# A minibinder against a bS18-alanine N-acetyltransferase

The starting design was an 88-residue minibinder directed at the [ribosomal protein bS18]-alanine N-acetyltransferase of Myxococcia, or possibly one domain of it.

Target sequence: MTHHDLPKVMDIQRVAFTNPWSFDMVQKELTQEWSTVLLVEEDGPGGVEVRGFSIFWLVTDEMHLLNVAIDHAHRRRGLGRLVIEASLEKARAHKCRIATLEVRRSNDAAIALYGSLGFRAVGMRPAYYTDNREDAVVMIKDF

Starting binder: MEVEYWILAEDRETGDRILLRIRARSREAAERFLERKFPDYRSVLRIRARLSPSELKRPWKGFAVYDADNPGAYYFERKGFDVENVAV

Folding the sequences together gives this model.
Amino acid sequence: MTHHDLPKVMDIQRVAFTNPWSFDMVQKELTQEWSTVLLVEEDGPGGVEVRGFSIFWLVTDEMHLLNVAIDHAHRRRGLGRLVIEASLEKARAHKCRIATLEVRRSNDAAIALYGSLGFRAVGMRPAYYTDNREDAVVMIKDF
Amino acid sequence: MEVEYWILAEDRETGDRILLRIRARSREAAERFLERKFPDYRSVLRIRARLSPSELKRPWKGFAVYDADNPGAYYFERKGFDVENVAV
Repeated sequence: MTHHDLPKVMDIQRVAFTNPWSFDMVQKELTQEWSTVLLVEEDGPGGVEVRGFSIFWLVTDEMHLLNVAIDHAHRRRGLGRLVIEASLEKARAHKCRIATLEVRRSNDAAIALYGSLGFRAVGMRPAYYTDNREDAVVMIKDF
Repeated sequence: MEVEYWILAEDRETGDRILLRIRARSREAAERFLERKFPDYRSVLRIRARLSPSELKRPWKGFAVYDADNPGAYYFERKGFDVENVAV
């Protein structure tokens, strides 16, 4: 991802999340050595179009999946699964032992998707999400 | 500078989907490699990743192919192959 991609990433962020990351937070990930951003791209009439992204950290032998979103207009095409699978393979190539994430307790669809990718629930973080004080489910995948 | 591409490609006859993971200097070079090496497949979309500092220090010349519909399935990896200088 480059600075040219940031406007579209922010558009996707604002639609996908009730408490989206700020521009500064996303921009910071471009400069962090342990941070990886994957972009889903597709050719369109006006050129290359960004359809989604993932943001994750590779720290020692652990992957931390921080943020994943697909453009609302392009959901139900398997793109979320695809970008997460590519993210997990980069972690495997990095020799990570585990992957971990937090997800809203109410987000049944995301929990089911992560489950289909080999993640399992292992705990909760009480009142983790500040907008509505929702608990986070902590999920882990073993490589 | 090289970038890592993951091309989702679909076999024109069977519909089988693969992910082709390669490093190339451009989108066009990555797509050209797919056309030359995997001519039965059409490109559907790409995942683009900037290489990390550790990846830049340890260049990988080659490609990997995965089953896009069964993510734990690894078809093969070929090393020591220069994606941009493939002889036809």

The binder's third strand paired with a target strand through backbone hydrogen bonds to Leu39 and Glu41. Other binder strands faced the target helix carrying Leu82, Glu85, Ala86, Glu89 and Lys90. All structures and binding outcomes here came from computation, and none was measured.

Each mutant was built on the best design so far, called the baseline, and compared with it. Replaced residues always belong to the binder.

## The strand pairing and the helix face

The first mutant combined Arg27 to Asn with Arg48 to Met. Arg27 had rested on target Val48, and Arg48 had formed salt bridges with target Asp5 and Glu41. The result was a predicted loss. The pose shifted, and Asn27 only grazed the target. Met48 kept the backbone bond to Leu39 but not the salt bridges, a plausible cost beside acidic residues.

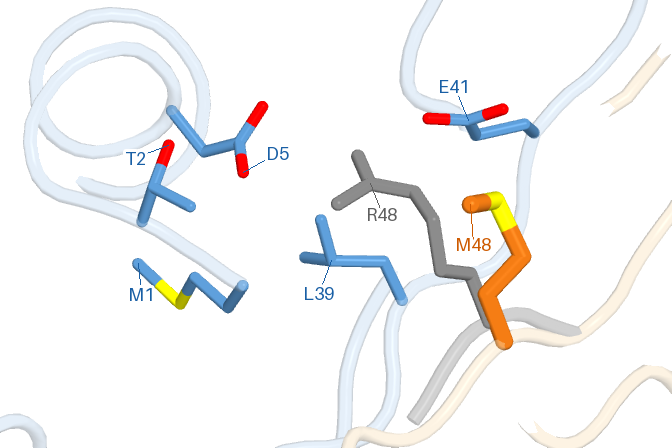
Arg48 to Met near target Asp5, Leu39 and Glu41, with the old side chain gray, the new one orange and target residues blue. Throughout, dashed lines are the polar contacts of just the one model drawn; the text goes by what most predictions agree on, which may be fewer bonds.

Trp6 to Asp came with Val44 to Arg. Trp6 had lain against target Ala86 and Glu89, while Val44 had brushed target Glu42. The pair was computed to be strongly unfavorable. No reliable pose emerged. Trading a large ring for a negative charge near Glu89 was a likely cause, though neither replacement was isolated.

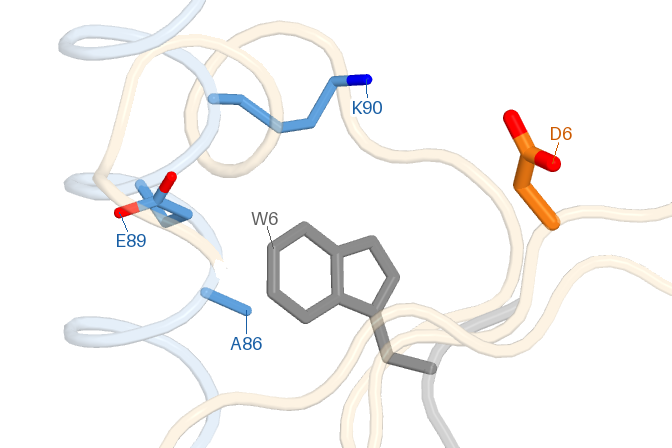
Trp6 to Asp, overlaid on the baseline pose, with target Ala86, Glu89 and Lys90.

Next came Ser52 to Thr, Phe63 to Tyr and Pro71 to Met. Of the old residues, only Pro71 had a steady contact, with target Glu85. Together they were predicted to stabilize the complex, and all were carried forward. Met71 still lay on Glu85, Thr52 skimmed target Thr36, and Tyr63 made no lasting contact. These small differences did not explain the gain.

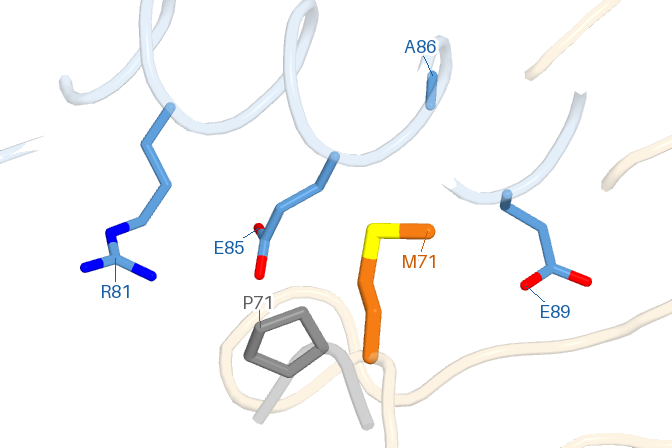
Pro71 to Met beside target Arg81, Glu85, Ala86 and Glu89.

Trp6 to Phe was paired with Phe76 to Glu. Trp6 had covered target Ala86 and Glu89, whereas Phe76 had no steady partner. This mutant was predicted to boost binding and became the baseline. In a shifted pose, Phe6 also reached target Lys90, binder Ile47 reached Ala86, and binder Arg21 left the like-charged Lys90 for the vicinity of Arg92. The smaller ring may have seated better, but a contribution from Glu76, still without a partner, could not be excluded.

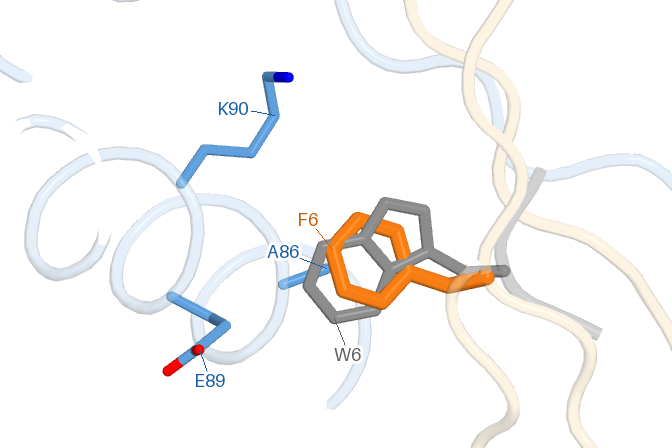
Trp6 to Phe against target Ala86, Glu89 and Lys90.

## The hydrophobic patch and its borders

Another mutant carried Ile47 to Trp and Met71 to Lys. Ile47 had nestled among target Leu38, Leu82 and Ala86, and Met71 had leaned on target Glu85. A large predicted loss followed. The complex had no dependable pose, perhaps because tryptophan was too bulky between the target's strand and helix. The share due to Lys71 was unknown.

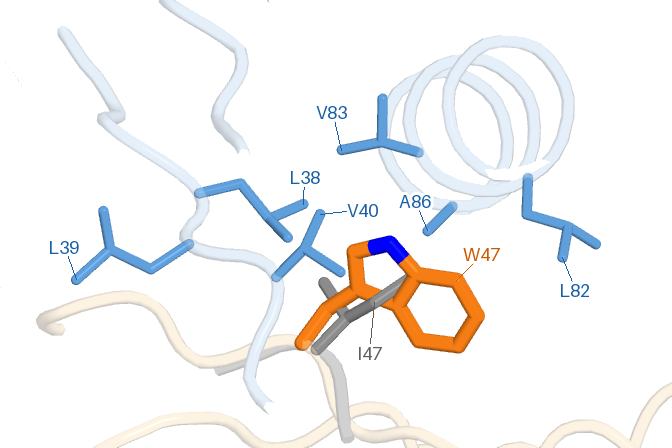
Ile47 to Trp among target Leu38, Val40, Leu82, Val83 and Ala86.

Leu45 to Asp and Ile47 to Pro altered the pairing strand, where Leu45 had touched target Val40 and Glu42 and Ile47 had met Leu38, Leu82 and Ala86. They were predicted to destabilize the complex severely. The binder found no settled placement. Aspartate brought charge to a partly nonpolar surface, and proline, lacking a backbone NH, tends to disrupt strands; either could have been responsible.

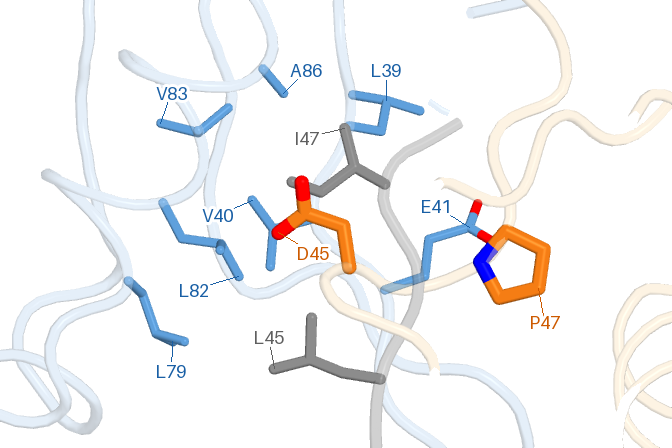
Leu45 to Asp and Ile47 to Pro, overlaid on the baseline pose, near target Val40, Leu82 and Ala86.

Phe6 to Val was tested alone, at the ring that had covered target Ala86, Glu89 and Lys90. It was predicted to diminish binding greatly. Val6 made no steady contact, and binder Leu8 and Leu45 lost their packing on Leu82 and Val40, respectively. Valine was probably too short to reach the helix and support the surrounding fit.

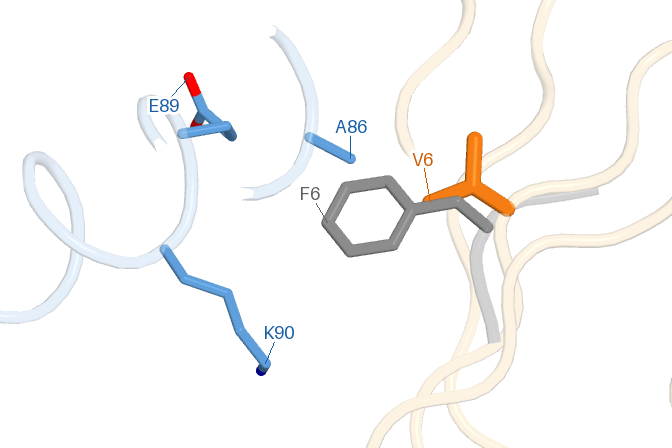
Phe6 to Val opposite target Ala86, Glu89 and Lys90.

Leu8 to Phe, Arg21 to Lys and Ala68 to Pro were made together. Leu8 had touched target Leu82, Arg21 had formed a salt bridge with Glu89 while sitting near Arg92, and Ala68 had grazed Glu85. The combination was computed to be unfavorable. Those contacts persisted and Pro68 also brushed Leu82, but the pose moved and binder Leu45 left Val40. No single cause stood out.

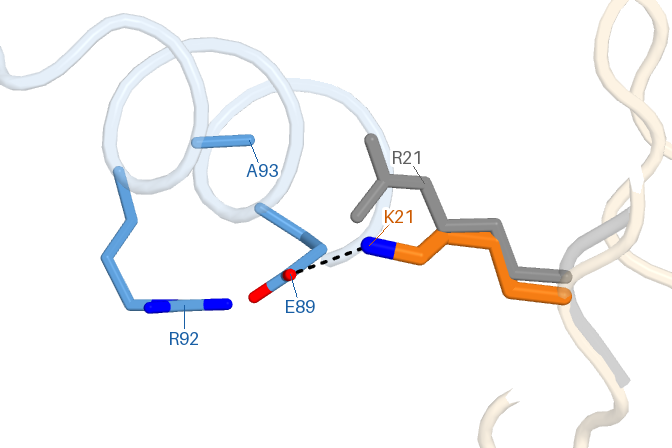
Arg21 to Lys near target Glu89, Arg92 and Ala93.

## The far end of the pairing strand

Arg50 to Lys changed a side chain that had hydrogen-bonded to the backbone of target Gln32 and Ser35. Predicted binding was essentially unchanged, and the baseline stayed. Lys50 kept the Ser35 bond in a shifted pose, suggesting that either long, basic residue could serve here.

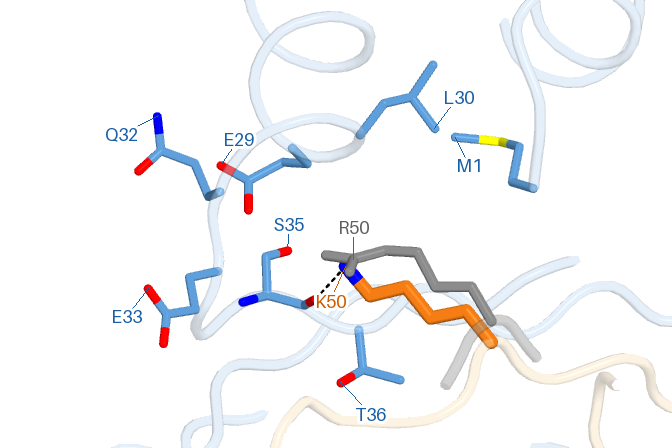
Arg50 to Lys beside target Gln32, Glu33, Ser35 and Thr36.

Ala49 to Phe enlarged a residue that had sat against target Leu38 and Lys90. This was computed to be highly unfavorable. Phe49 touched the same partners, but the binder moved, probably because the ring needed more room than the site offered.

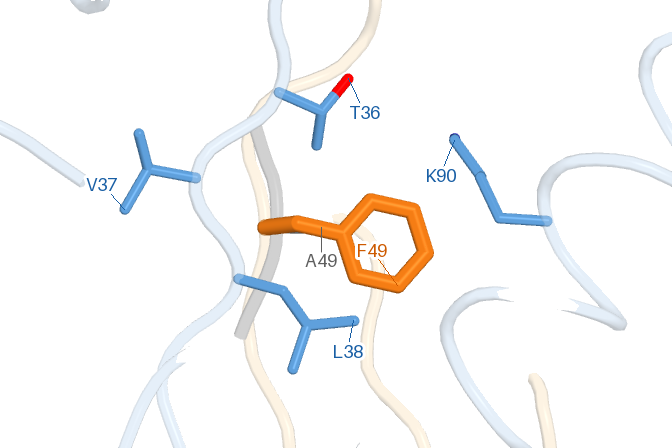
Ala49 to Phe near target Thr36, Val37, Leu38 and Lys90.

## Along the helix from Glu85 to Arg92

Glu4 to Lys accompanied Phe6 to Tyr. Glu4 had formed a salt bridge with target Lys90, and Phe6 had packed on Ala86, Glu89 and Lys90. The predicted loss was large. No credible pose remained. Lys4 would be expected to repel Lys90, and the tyrosine hydroxyl may have fitted poorly, but their effects could not be separated.

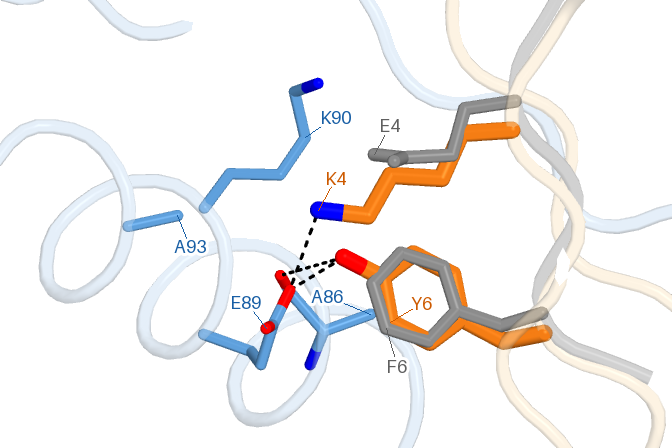
Glu4 to Lys and Phe6 to Tyr by target Ala86, Glu89, Lys90 and Ala93.

Met71 to Glu replaced the side chain resting on target Glu85. On its own, it was predicted to destabilize the complex. Glu71 held no steady contact, and as the pose changed, binder Leu45 slid from Val40 and Glu42 to Leu82. Repulsion from Glu85 was a reasonable explanation.

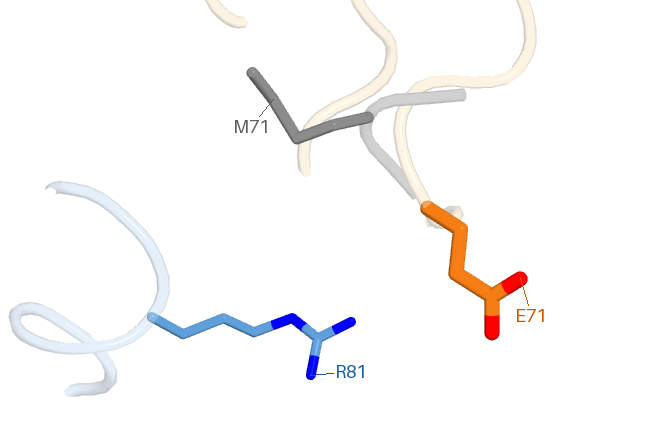
Met71 to Glu near target Arg81, with the baseline binder overlaid on the mutant's pose.

Met71 to Tyr was combined with Tyr74 to Leu. Met71 had contacted target Glu85, and Tyr74 had lightly touched target Arg92. The pair was predicted to diminish binding. Tyr71 still packed on Glu85, while Leu74 had no regular partner. Either the stiffer side chain at 71 or the missing ring at 74 may have mattered.

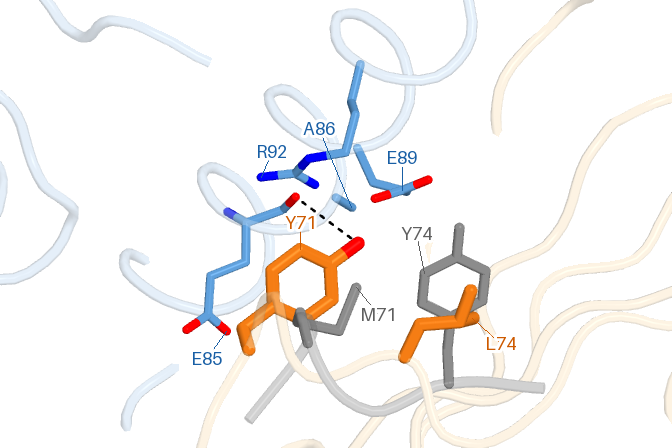
Met71 to Tyr and Tyr74 to Leu along target Glu85, Ala86, Glu89 and Arg92.

Tyr66 to Met exchanged a residue that had both packed on target Glu89 and hydrogen-bonded to it. The outcome was a steep predicted loss. Met66 kept the packing, joined by binder Arg21 in an altered pose, but the hydrogen bond disappeared. The tyrosine's hydroxyl, held by a rigid ring, had probably helped position the binder.

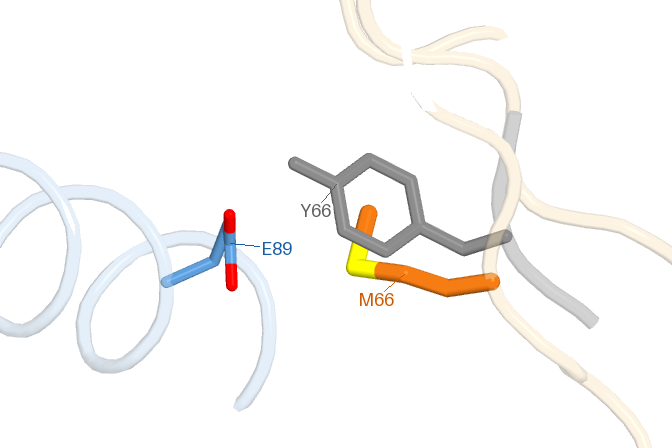
Tyr66 to Met beside target Glu89.

## Across the pairing strand

One mutant brought together Arg27 to Lys, Arg48 to Glu and Arg50 to Lys. On the target, Arg27 had touched Val48, Arg48 had paired with Asp5 and Glu41, and Arg50 had bonded to the Gln32 and Ser35 backbone. The set was computed to be unfavorable. The pose shifted and both lysines made only glancing contact. Glu48 kept the Leu39 backbone bond and gained a hydrogen bond to the Met1 backbone, but faced like charges on Asp5 and Glu41. Since Lys50 alone had been neutral, this charge reversal was the leading suspect.

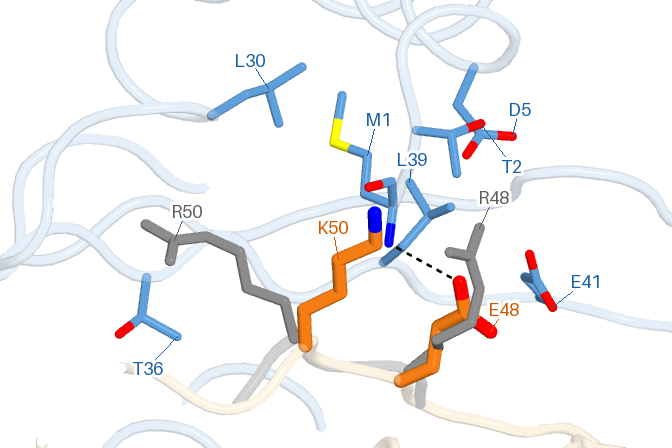
Arg48 to Glu and Arg50 to Lys near target Met1, Asp5, Leu39 and Glu41.

Arg27 to Leu went with Leu45 to Asn. Arg27 had lain on target Val48, and Leu45 on target Val40 and Glu42. They were predicted to diminish binding sharply. No trustworthy pose was obtained. As with aspartate earlier, a polar residue at 45 may have suited the nonpolar surface poorly, though neither was tried alone.

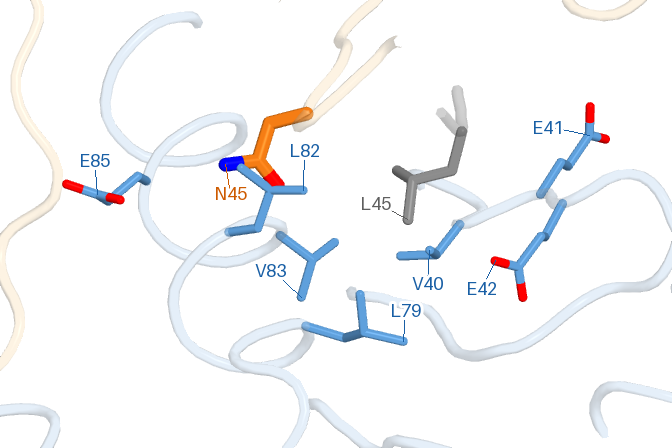
Leu45 to Asn, overlaid on the baseline pose, near target Val40, Glu42, Leu79 and Leu82.

Ile47 to Met changed the residue set among target Leu38, Leu82 and Ala86. It gave a predicted gain and was kept. Met47 retained those partners and added Leu39, Val40 and Val83. As the pose adjusted, binder Ser54 and Arg58 formed hydrogen bonds to target His94, while Leu8 left Leu82, Leu45 left Val40 and Ala49 left Lys90. The flexible, unbranched methionine probably filled the patch more fully than isoleucine, without tryptophan's bulk.

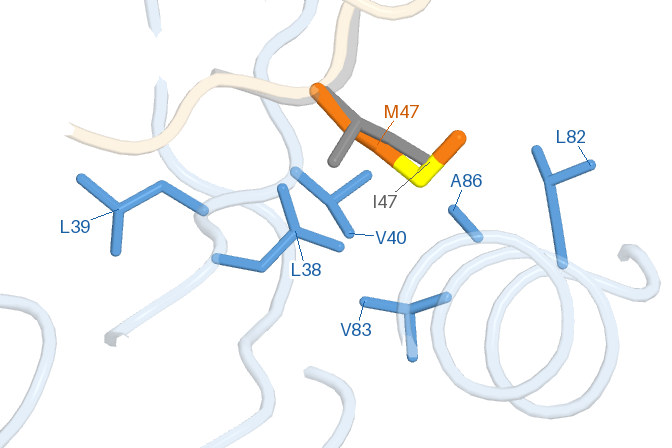
Ile47 to Met among target Leu38, Leu39, Val40, Leu82, Val83 and Ala86.

## The resulting design

The best design carried Trp6 to Phe, Ile47 to Met, Ser52 to Thr, Phe63 to Tyr, Pro71 to Met and Phe76 to Glu. It was computed to be far more favorable than the start, and its interface was predicted with confidence.

Final binder: MEVEYFILAEDRETGDRILLRIRARSREAAERFLERKFPDYRSVLRMRARLTPSELKRPWKGYAVYDADNMGAYYEERKGFDVENVAV

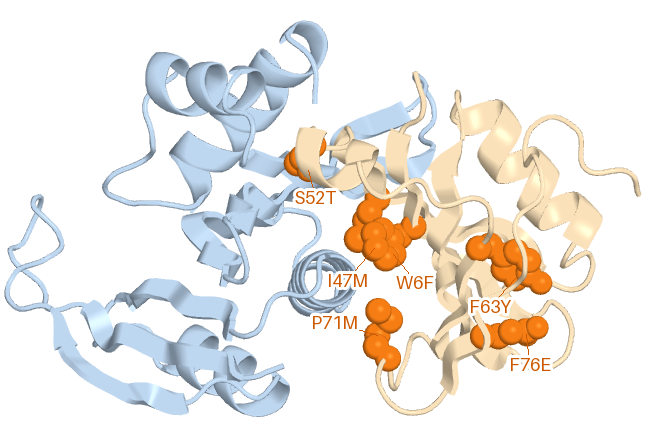
The whole final complex, with the target pale blue, the binder pale orange and side chains that differ from the start as orange spheres.

## What this target wants

The predictions favored a binder strand paired with target Leu39 and Glu41, with a flexible hydrophobic side chain, methionine at binder position 47, reaching into the patch around Leu38, Val40, Leu82, Val83 and Ala86. Single replacements also supported a small residue at 49, phenylalanine over valine at 6 against Ala86, Glu89 and Lys90, tyrosine at 66 for Glu89, and methionine over glutamate at 71 beside Glu85. Position 50 accepted arginine or lysine.

Less directly, since the evidence came from combined replacements, the predictions favored keeping binder Arg48 opposite target Asp5 and Glu41, Glu4 opposite Lys90, and leucine at 45. They argued against like charges across the interface, tryptophan or proline at 47, and an aromatic ring at 49 or the loss of one at 6 or 66.